Scientist: The target is an archaeal sulfurtransferase of the TusA family. Its site is mostly helical, with some loop, and mixes hydrophobic and charged side chains.

The target's sequence is: MKEHNDELDCSGMNCPLPILKTKMKIDTMDNGDVLRVIATDPGACNDMPAWTSRVGHELVESCEEGDKFVFYIRKGE

The starting binder, an antibody Fv, is: VH: QVQLVQSGAEVKKPGASVKVSCKAFGYTFTDYKIHWVRQAPGQGLEWVGWINPKNGKTNYAQKFQGRVTMTRDTSISTAYMELSRLRSDDTAVYYCARADDETGSLDIWGQGTMVTVSS VL: DIQMTQSPSSVSASVGDRVTIACRASESIIKILNWYQQRPGKAPQLLIYAASYLQSGVPSRFSGSGSGTDFTLTINSLQPEDFATYYCQQPFGKPWTFGGGTKLEIK

Here is the predicted structure of the unmutated complex.
Amino acid sequence: MKEHNDELDCSGMNCPLPILKTKMKIDTMDNGDVLRVIATDPGACNDMPAWTSRVGHELVESCEEGDKFVFYIRKGE
Amino acid sequence: QVQLVQSGAEVKKPGASVKVSCKAFGYTFTDYKIHWVRQAPGQGLEWVGWINPKNGKTNYAQKFQGRVTMTRDTSISTAYMELSRLRSDDTAVYYCARADDETGSLDIWGQGTMVTVSS
Amino acid sequence: DIQMTQSPSSVSASVGDRVTIACRASESIIKILNWYQQRPGKAPQLLIYAASYLQSGVPSRFSGSGSGTDFTLTINSLQPEDFATYYCQQPFGKPWTFGGGTKLEIK
Repeated sequence: MKEHNDELDCSGMNCPLPILKTKMKIDTMDNGDVLRVIATDPGACNDMPAWTSRVGHELVESCEEGDKFVFYIRKGE
Repeated sequence: QVQLVQSGAEVKKPGASVKVSCKAFGYTFTDYKIHWVRQAPGQGLEWVGWINPKNGKTNYAQKFQGRVTMTRDTSISTAYMELSRLRSDDTAVYYCARADDETGSLDIWGQGTMVTVSS
Repeated sequence: DIQMTQSPSSVSASVGDRVTIACRASESIIKILNWYQQRPGKAPQLLIYAASYLQSGVPSRFSGSGSGTDFTLTINSLQPEDFATYYCQQPFGKPWTFGGGTKLEIK
């Protein structure tokens, strides 16, 4: 498990809800903080990189842990 | 019952400032961002920005940057929007609305405050 | 800015009709799109979030669909209380932007 500042569990949520919750949570964080996001919808694998790239966050890592997808996102400016 | 109640209509001259209030009832004020959206007569909706009542952080549409100031008073569960250097094209109904962070949407709206800017 | 284009700008329909309203984003917003209803003289009210999720208390005759840039709001079996203007809105990017609105007249 990589280092992170906060965690968000989006298990059981369908597209685009994991992206929406991630956006709202990361708005509360400081620049440079890392959010660990857990999702179960495979659509997040395409949507998370697309969203983070467009809005200027860094997708530090993404991985599968069992039936879950895990994203480490560093808040950009 | 959850509601947002706004201050009354304002008439201003060009160059003046206006401050609109938005009082929250029936929920924990600091748990939700407050957005401001305006609507010129007969026109569509325009986003102005938001304030996070918990910490006072704000985010303004670039169009209003430098003319808008959003504040809050948590002791009375009230958000404020102040718009300075008013012009005639600032004439609009100004709405406050509560953001639902779970859905990314504006789920509760105030009744609106008409601001008229005329010479 | 992400521009939201609605069509038609107005539509007249009869009670019981099916009405479809279109919304196009100038760039992909995935499914991050809301629909609001505004009755004359009233504040907007949320109908649909995340393109297709019905807000609590909204009648099931309302539905939303679409992804990417093209979205629709559908009203099945139009009722007299559905006379209103409908706005799409994206919370995907800054600034948040609304479509120009579609005025629905019941006749």

How do they meet?

Colleague: All structures and outcomes here are computed, with nothing measured in a lab. H: and L: mark the binder's heavy and light chains, each numbered sequentially. The light chain covers target Pro16, Leu17, Ile19, Leu20, Asp47, Trp51 and Arg54, while the heavy chain reaches target Lys21, Met24 and Asp30. Each step starts from the parent, the best design so far.

Scientist: Is the variant with L:Ile29 to Leu and L:Tyr49 to Gly a weaker or stronger partner for the target?

Colleague: Neither, by prediction. Position L:29 makes no lasting contact either way, and the framework's L:Tyr49 only grazes target Leu17, so there seems little to lose. Elsewhere, H:Lys33 gains a salt bridge to target Asp27, while CDR-H3 loses packing against target Lys21 and Met24.

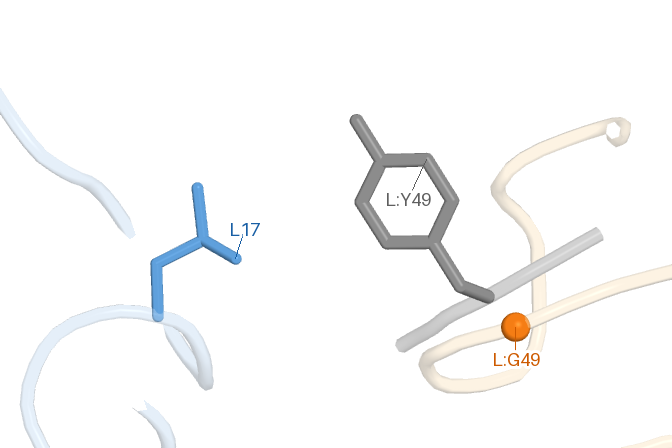
L:Tyr49 to Gly near target Leu17, with the old side chain gray, the new one orange and target residues blue. Dashes in these pictures mark polar contacts in a single prediction; the text goes by what most predictions agree on, which may be fewer bonds.

Scientist: Would H:Glu102 to Asp make the binder better?

Colleague: Probably not; predicted binding looks unchanged. The shorter acid in CDR-H3 keeps the salt bridge to target Lys21 but no longer lies against it, and L:Trp96 picks up contact with target Met24.

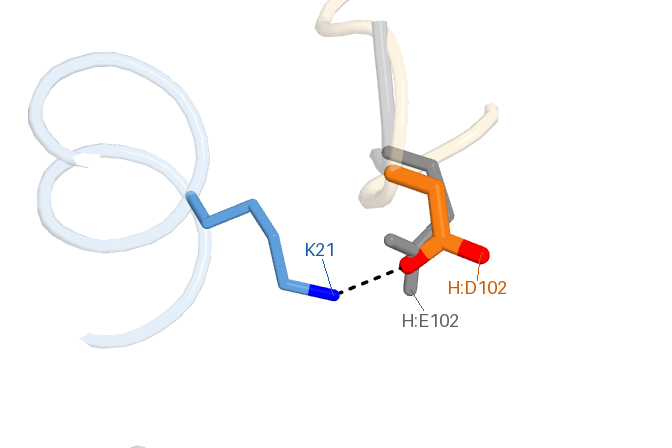
H:Glu102 to Asp beside target Lys21.

Scientist: Is L:Glu27 to Leu likely to make the binder stickier?

Colleague: No, affinity is expected to stay about the same. This CDR-L1 glutamate forms a salt bridge with target Arg54, which the uncharged leucine merely brushes. That suggests the bridge contributes little.

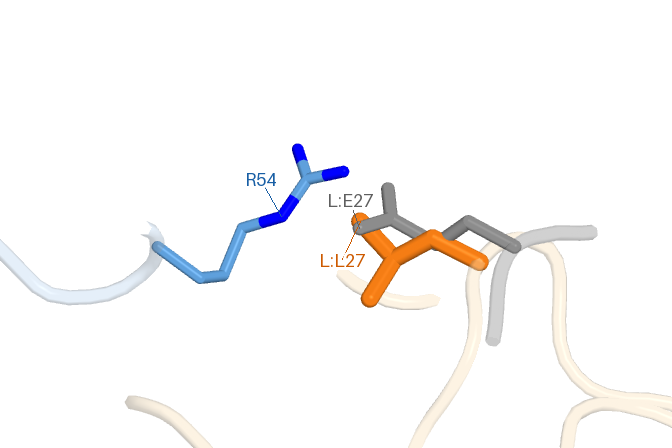
L:Glu27 to Leu beside target Arg54.

Scientist: What does L:Ile32 to Val do to the strength of the complex?

Colleague: Nothing notable, as modelled. The CDR-L1 isoleucine rests on target Pro16, Ile19 and Leu20. Valine, one carbon smaller, loses Ile19 but apparently still covers enough of this hydrophobic patch.

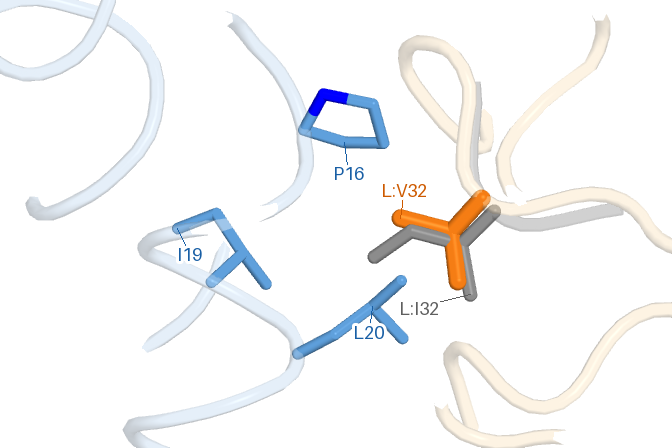
L:Ile32 to Val with target Pro16, Ile19 and Leu20.

Scientist: Is binding worse or better with L:Ser28 to Asp?

Colleague: Neither, in the prediction. The CDR-L1 serine has no stable contact, whereas aspartate brings a backbone hydrogen bond with target Arg54, and L:Trp96 meets target Met24. The extra contacts yield no evident benefit.

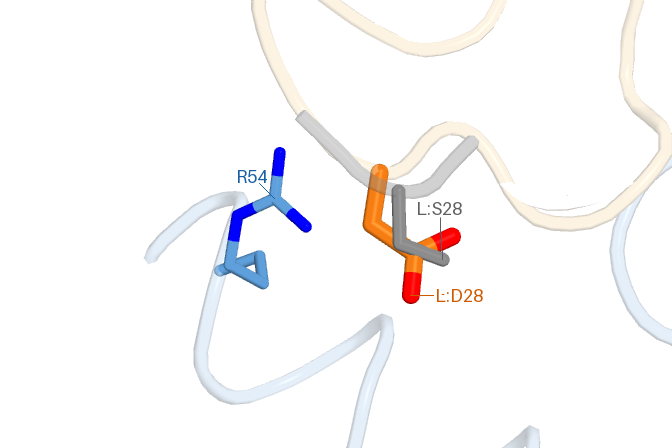
L:Ser28 to Asp near target Arg54.

Scientist: Is binding enhanced by H:Thr103 to Asn?

Colleague: No, computed binding is essentially unaltered. One small polar residue replaces another in CDR-H3, and both just skim target Leu20.

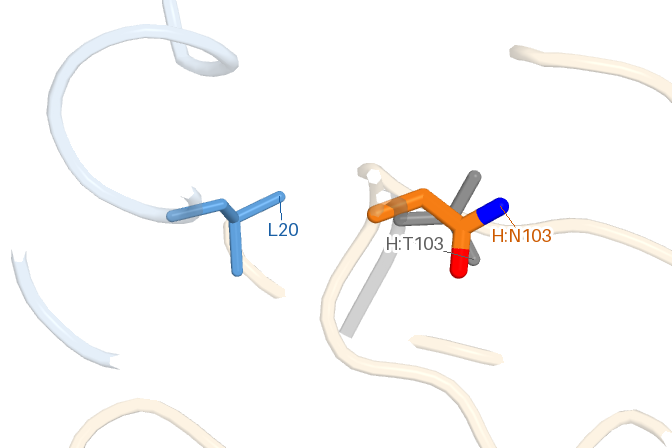
H:Thr103 to Asn near target Leu20.

Scientist: Do H:Asp101 to Asn and L:Ile30 to Trp together give a weaker or stronger partner?

Colleague: Apparently neither, as modelled. In CDR-L1, isoleucine lies against target Asp47, and the larger tryptophan also reaches target Ala50 and Trp51. L:Pro91 gains a backbone hydrogen bond to target Lys23. However, H:101 in CDR-H3 loosens its contact with target Met24, and L:Ile32 loses its packing against target Pro16 and Ile19. The gains and losses may cancel.

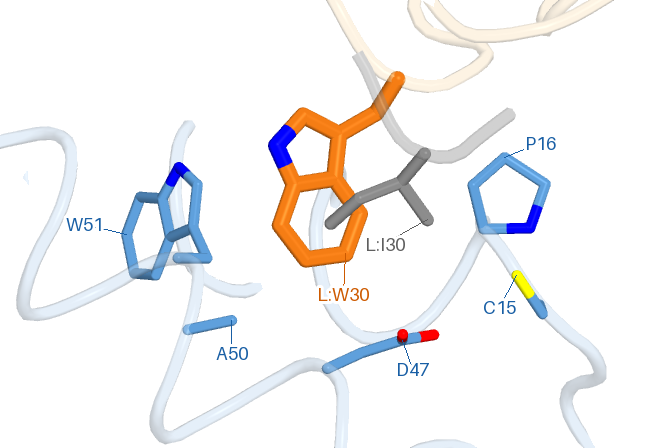
L:Ile30 to Trp with target Asp47, Ala50 and Trp51.

Scientist: Would L:Glu27 to Tyr make the binder better?

Colleague: Probably not; the prediction looks unchanged, so the starting design is still the parent. Tyrosine trades the salt bridge with target Arg54 for packing against it, and L:Trp96 gains contact with target Met24. Acidic, aliphatic and aromatic residues all seem acceptable at L:27.

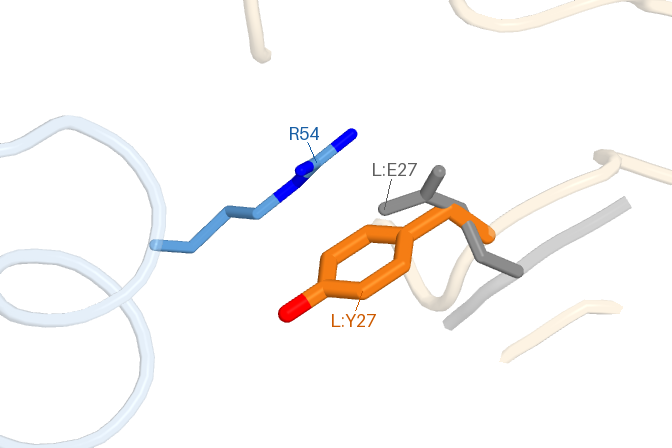
L:Glu27 to Tyr beside target Arg54.

Scientist: Is H:Gly104 to Asp likely to make the binder stickier?

Colleague: Yes, it is predicted to be stickier, and this becomes the parent. The CDR-H3 glycine hardly reaches target Leu20 and Met24. Aspartate settles against Met24 and forms a salt bridge with target Lys23, and giving that lysine an opposite charge plausibly explains the gain. The surroundings shift too: H:Lys33 pairs with target Asp27, L:Lys31 meets target Cys15, and the L:Pro91 backbone bonds to Lys23, while H:Asp101 loses its packing against Met24.

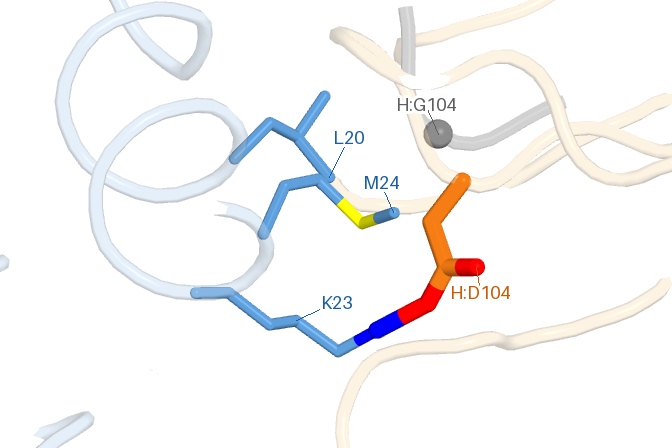
H:Gly104 to Asp with target Leu20, Lys23 and Met24.

Scientist: What does L:Ile30 to Gly do to the strength of the complex?

Colleague: It weakens it greatly in the prediction, so isoleucine stays. Close packing against target Asp47 dwindles to a faint touch. L:Lys31 also loses its packing against target Cys15, as does L:Tyr53 against target Leu17. Glycine removes bulk and frees the backbone, which may unsettle the light chain's fit beyond this one position.

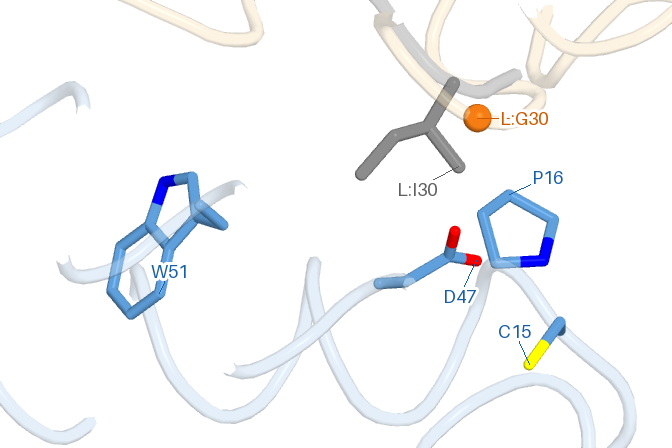
L:Ile30 to Gly with target Cys15, Pro16, Asp47 and Trp51.

Scientist: Is binding worse or better with H:Thr103 to Val?

Colleague: Worse, as computed, and the substitution is dropped. Threonine only grazes target Leu20 and Met24, while valine sits snugly against Leu20, so the contacts don't explain the loss. Valine has a methyl in place of threonine's hydroxyl, and perhaps this loop position prefers a polar group.

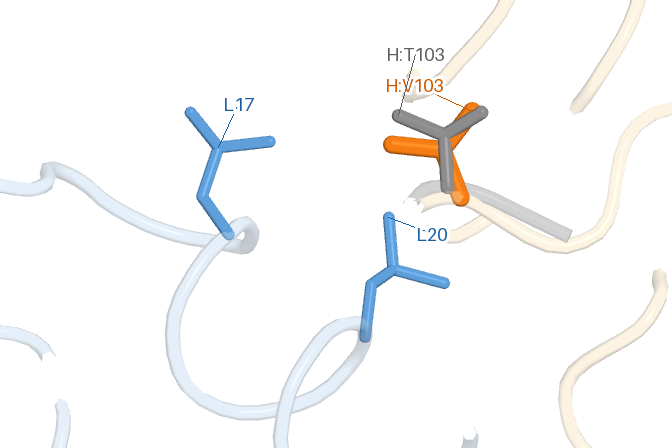
H:Thr103 to Val near target Leu17 and Leu20.

Scientist: Is binding enhanced by H:Thr103 to Asn together with L:Trp96 to Glu?

Colleague: Yes, predicted binding is enhanced, and both join the parent. Asparagine, like threonine, skims target Leu20 and Met24. In CDR-L3, tryptophan scarcely meets target Lys23, whereas glutamate forms a salt bridge with it. H:Trp50 gains packing against target Asp27, H:Asn55 bonds to the backbone of target Thr28, and H:Lys57 is no longer near the like charge of target Lys75. On the other hand, Lys23 loses its bond to L:Pro91 and now lies near H:Lys33. The new bridge is a plausible cause, since asparagine alone is neutral in the starting design, but neither substitution is isolated on this parent.

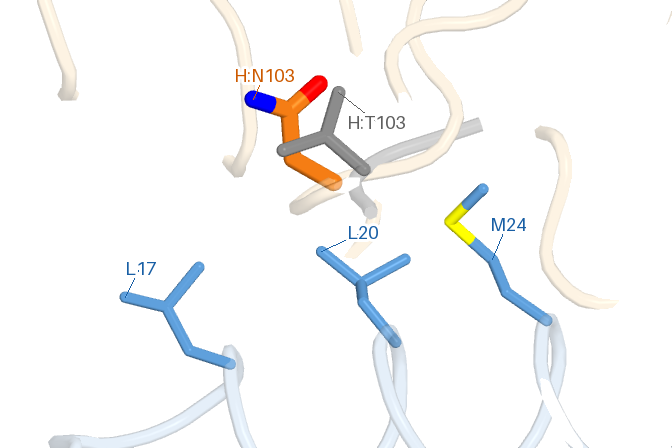
H:Thr103 to Asn with target Leu17, Leu20 and Met24.

Scientist: Is the L:Tyr53 to Leu variant a weaker or stronger partner?

Colleague: Apparently neither, by prediction, so the parent stands. Here the CDR-L2 tyrosine makes only glancing contact with target Asn14, Cys15 and Leu17. Leucine still brushes Leu17, and H:Lys33 gains contact with target Met24. The ring seems dispensable.

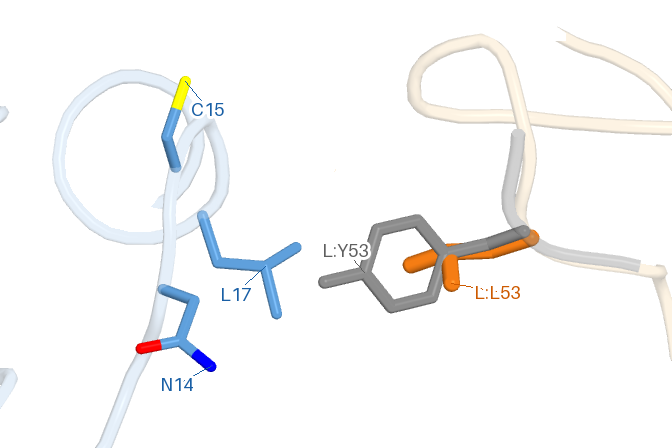
L:Tyr53 to Leu with target Asn14, Cys15 and Leu17.

Scientist: Would L:Ile30 to Lys with L:Lys31 to Met make the binder better?

Colleague: Probably not; modelled binding looks worse, and neither is kept. The new lysine retains the packing against target Asp47 and adds a salt bridge, while methionine rests on target Pro16 as L:Lys31 does. These contacts don't account for the decline. Partly burying a charge might cost more than the bridge repays, but either substitution could be responsible.

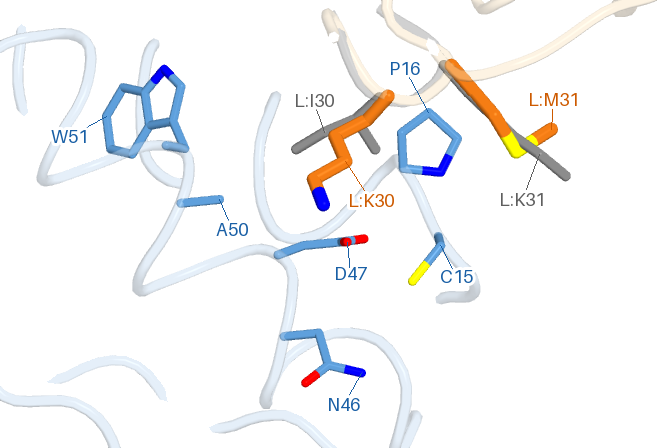
L:Ile30 to Lys and L:Lys31 to Met, with target residues including Pro16 and Asp47.

Scientist: Is H:Asn52 to Ile likely to make the binder stickier?

Colleague: Yes, it is expected to be far stickier, and this step gives a new parent. The CDR-H2 asparagine lightly touches target Asp27 and Thr28, while isoleucine fits closely against both. Even polar residues offer carbon surface, which a hydrophobic side chain can probably cover without the cost of stripping water from an amide. In addition, H:Glu102 gains a hydrogen bond between its backbone and that of target Lys21, and H:Asn103 closes onto target Leu20.

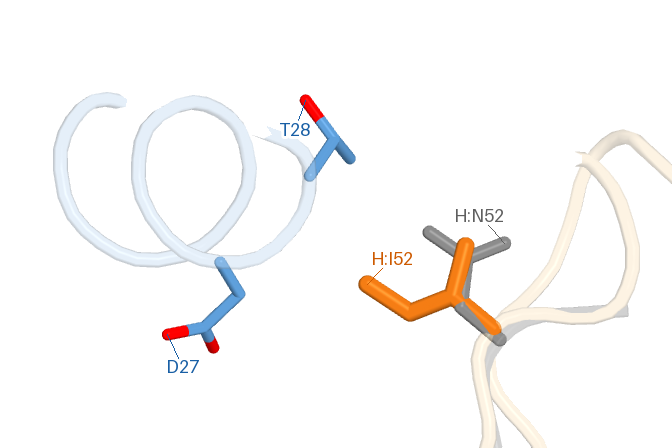
H:Asn52 to Ile beside target Asp27 and Thr28.

Scientist: What does H:Lys33 to Val do to the strength of the complex?

Colleague: Nothing notable is predicted, so lysine stays. From CDR-H1 it lies against target Asp27 and forms a salt bridge, but also sits near the positive target Lys23. Valine makes no lasting contact, so attraction and repulsion may vanish together. CDR-H3 adjusts as well: H:Glu102 swaps its backbone bond with target Lys21 for packing, H:Asn103 eases off target Leu20, and H:Asp104 is no longer close to the like charge of Asp27.

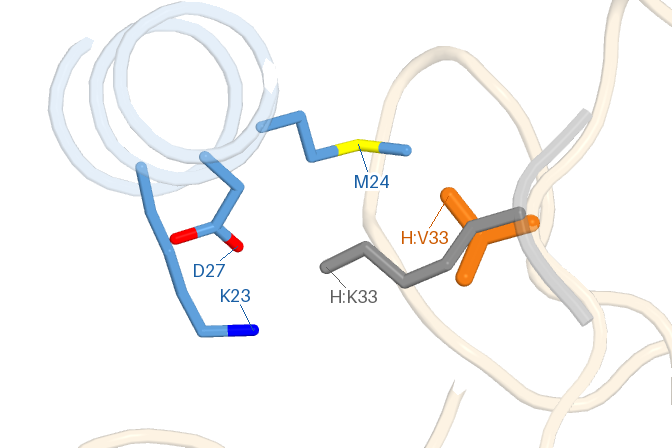
H:Lys33 to Val with target Lys23, Met24 and Asp27.

Scientist: Is binding worse or better with H:Glu102 to Thr?

Colleague: Neither; computed binding is about the same, and the parent is retained. Threonine loses the salt bridge to target Lys21 but keeps the backbone hydrogen bond, while H:Lys33 gains contact with target Met24. A charge at H:102 appears optional.

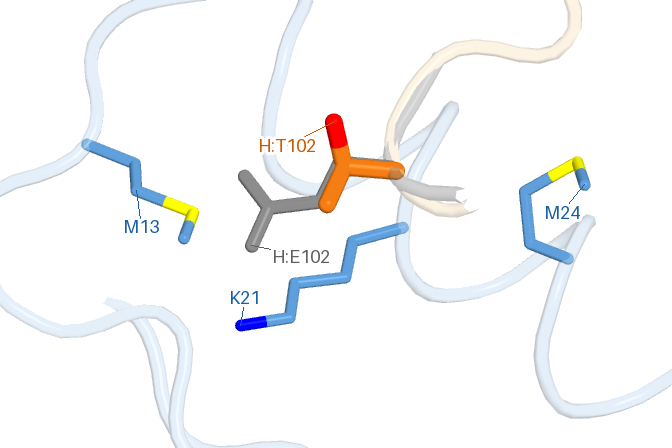
H:Glu102 to Thr with target Met13, Lys21 and Met24.

Scientist: Which design is best overall?

Colleague: The one carrying H:Asn52 to Ile, H:Thr103 to Asn, H:Gly104 to Asp and L:Trp96 to Glu. It is predicted to bind far better than the start, with a confidently modelled interface.

Its sequence is: VH: QVQLVQSGAEVKKPGASVKVSCKAFGYTFTDYKIHWVRQAPGQGLEWVGWIIPKNGKTNYAQKFQGRVTMTRDTSISTAYMELSRLRSDDTAVYYCARADDENDSLDIWGQGTMVTVSS VL: DIQMTQSPSSVSASVGDRVTIACRASESIIKILNWYQQRPGKAPQLLIYAASYLQSGVPSRFSGSGSGTDFTLTINSLQPEDFATYYCQQPFGKPETFGGGTKLEIK

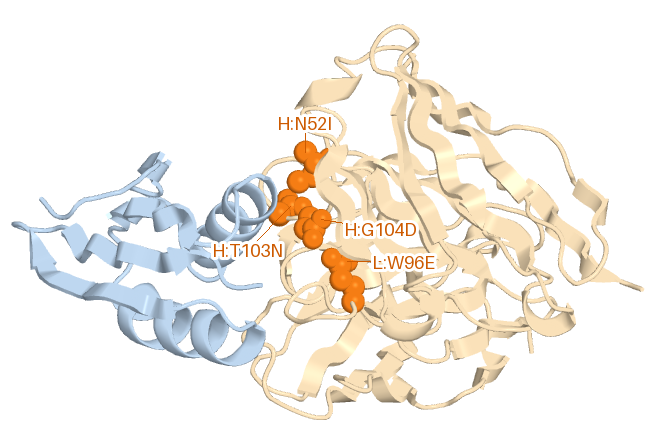
The whole final complex, with the target pale blue, the binder pale orange and side chains that differ from the start as orange spheres.

Scientist: What does this target want from a binder?

Colleague: The predictions favor acidic side chains around target Lys23, from H:Asp104 and probably L:Glu96, and a hydrophobic one at H:52 against target Asp27 and Thr28. They also favor nonpolar bulk at L:30, beside target Asp47. Isoleucine or valine at L:32 covers target Pro16 and Leu20. L:Phe92 lies against target Trp51 and Arg54, and H:Lys57 pairs with target Asp30, though no step tests either.

The predictions disfavor glycine at L:30 most sharply, along with valine at H:103 and the combination of L:Lys30 with L:Met31. The salt bridges to target Lys21, Asp27 and Arg54 can each be given up at little predicted cost, so where a charge pair sits seems to matter more than simply having one.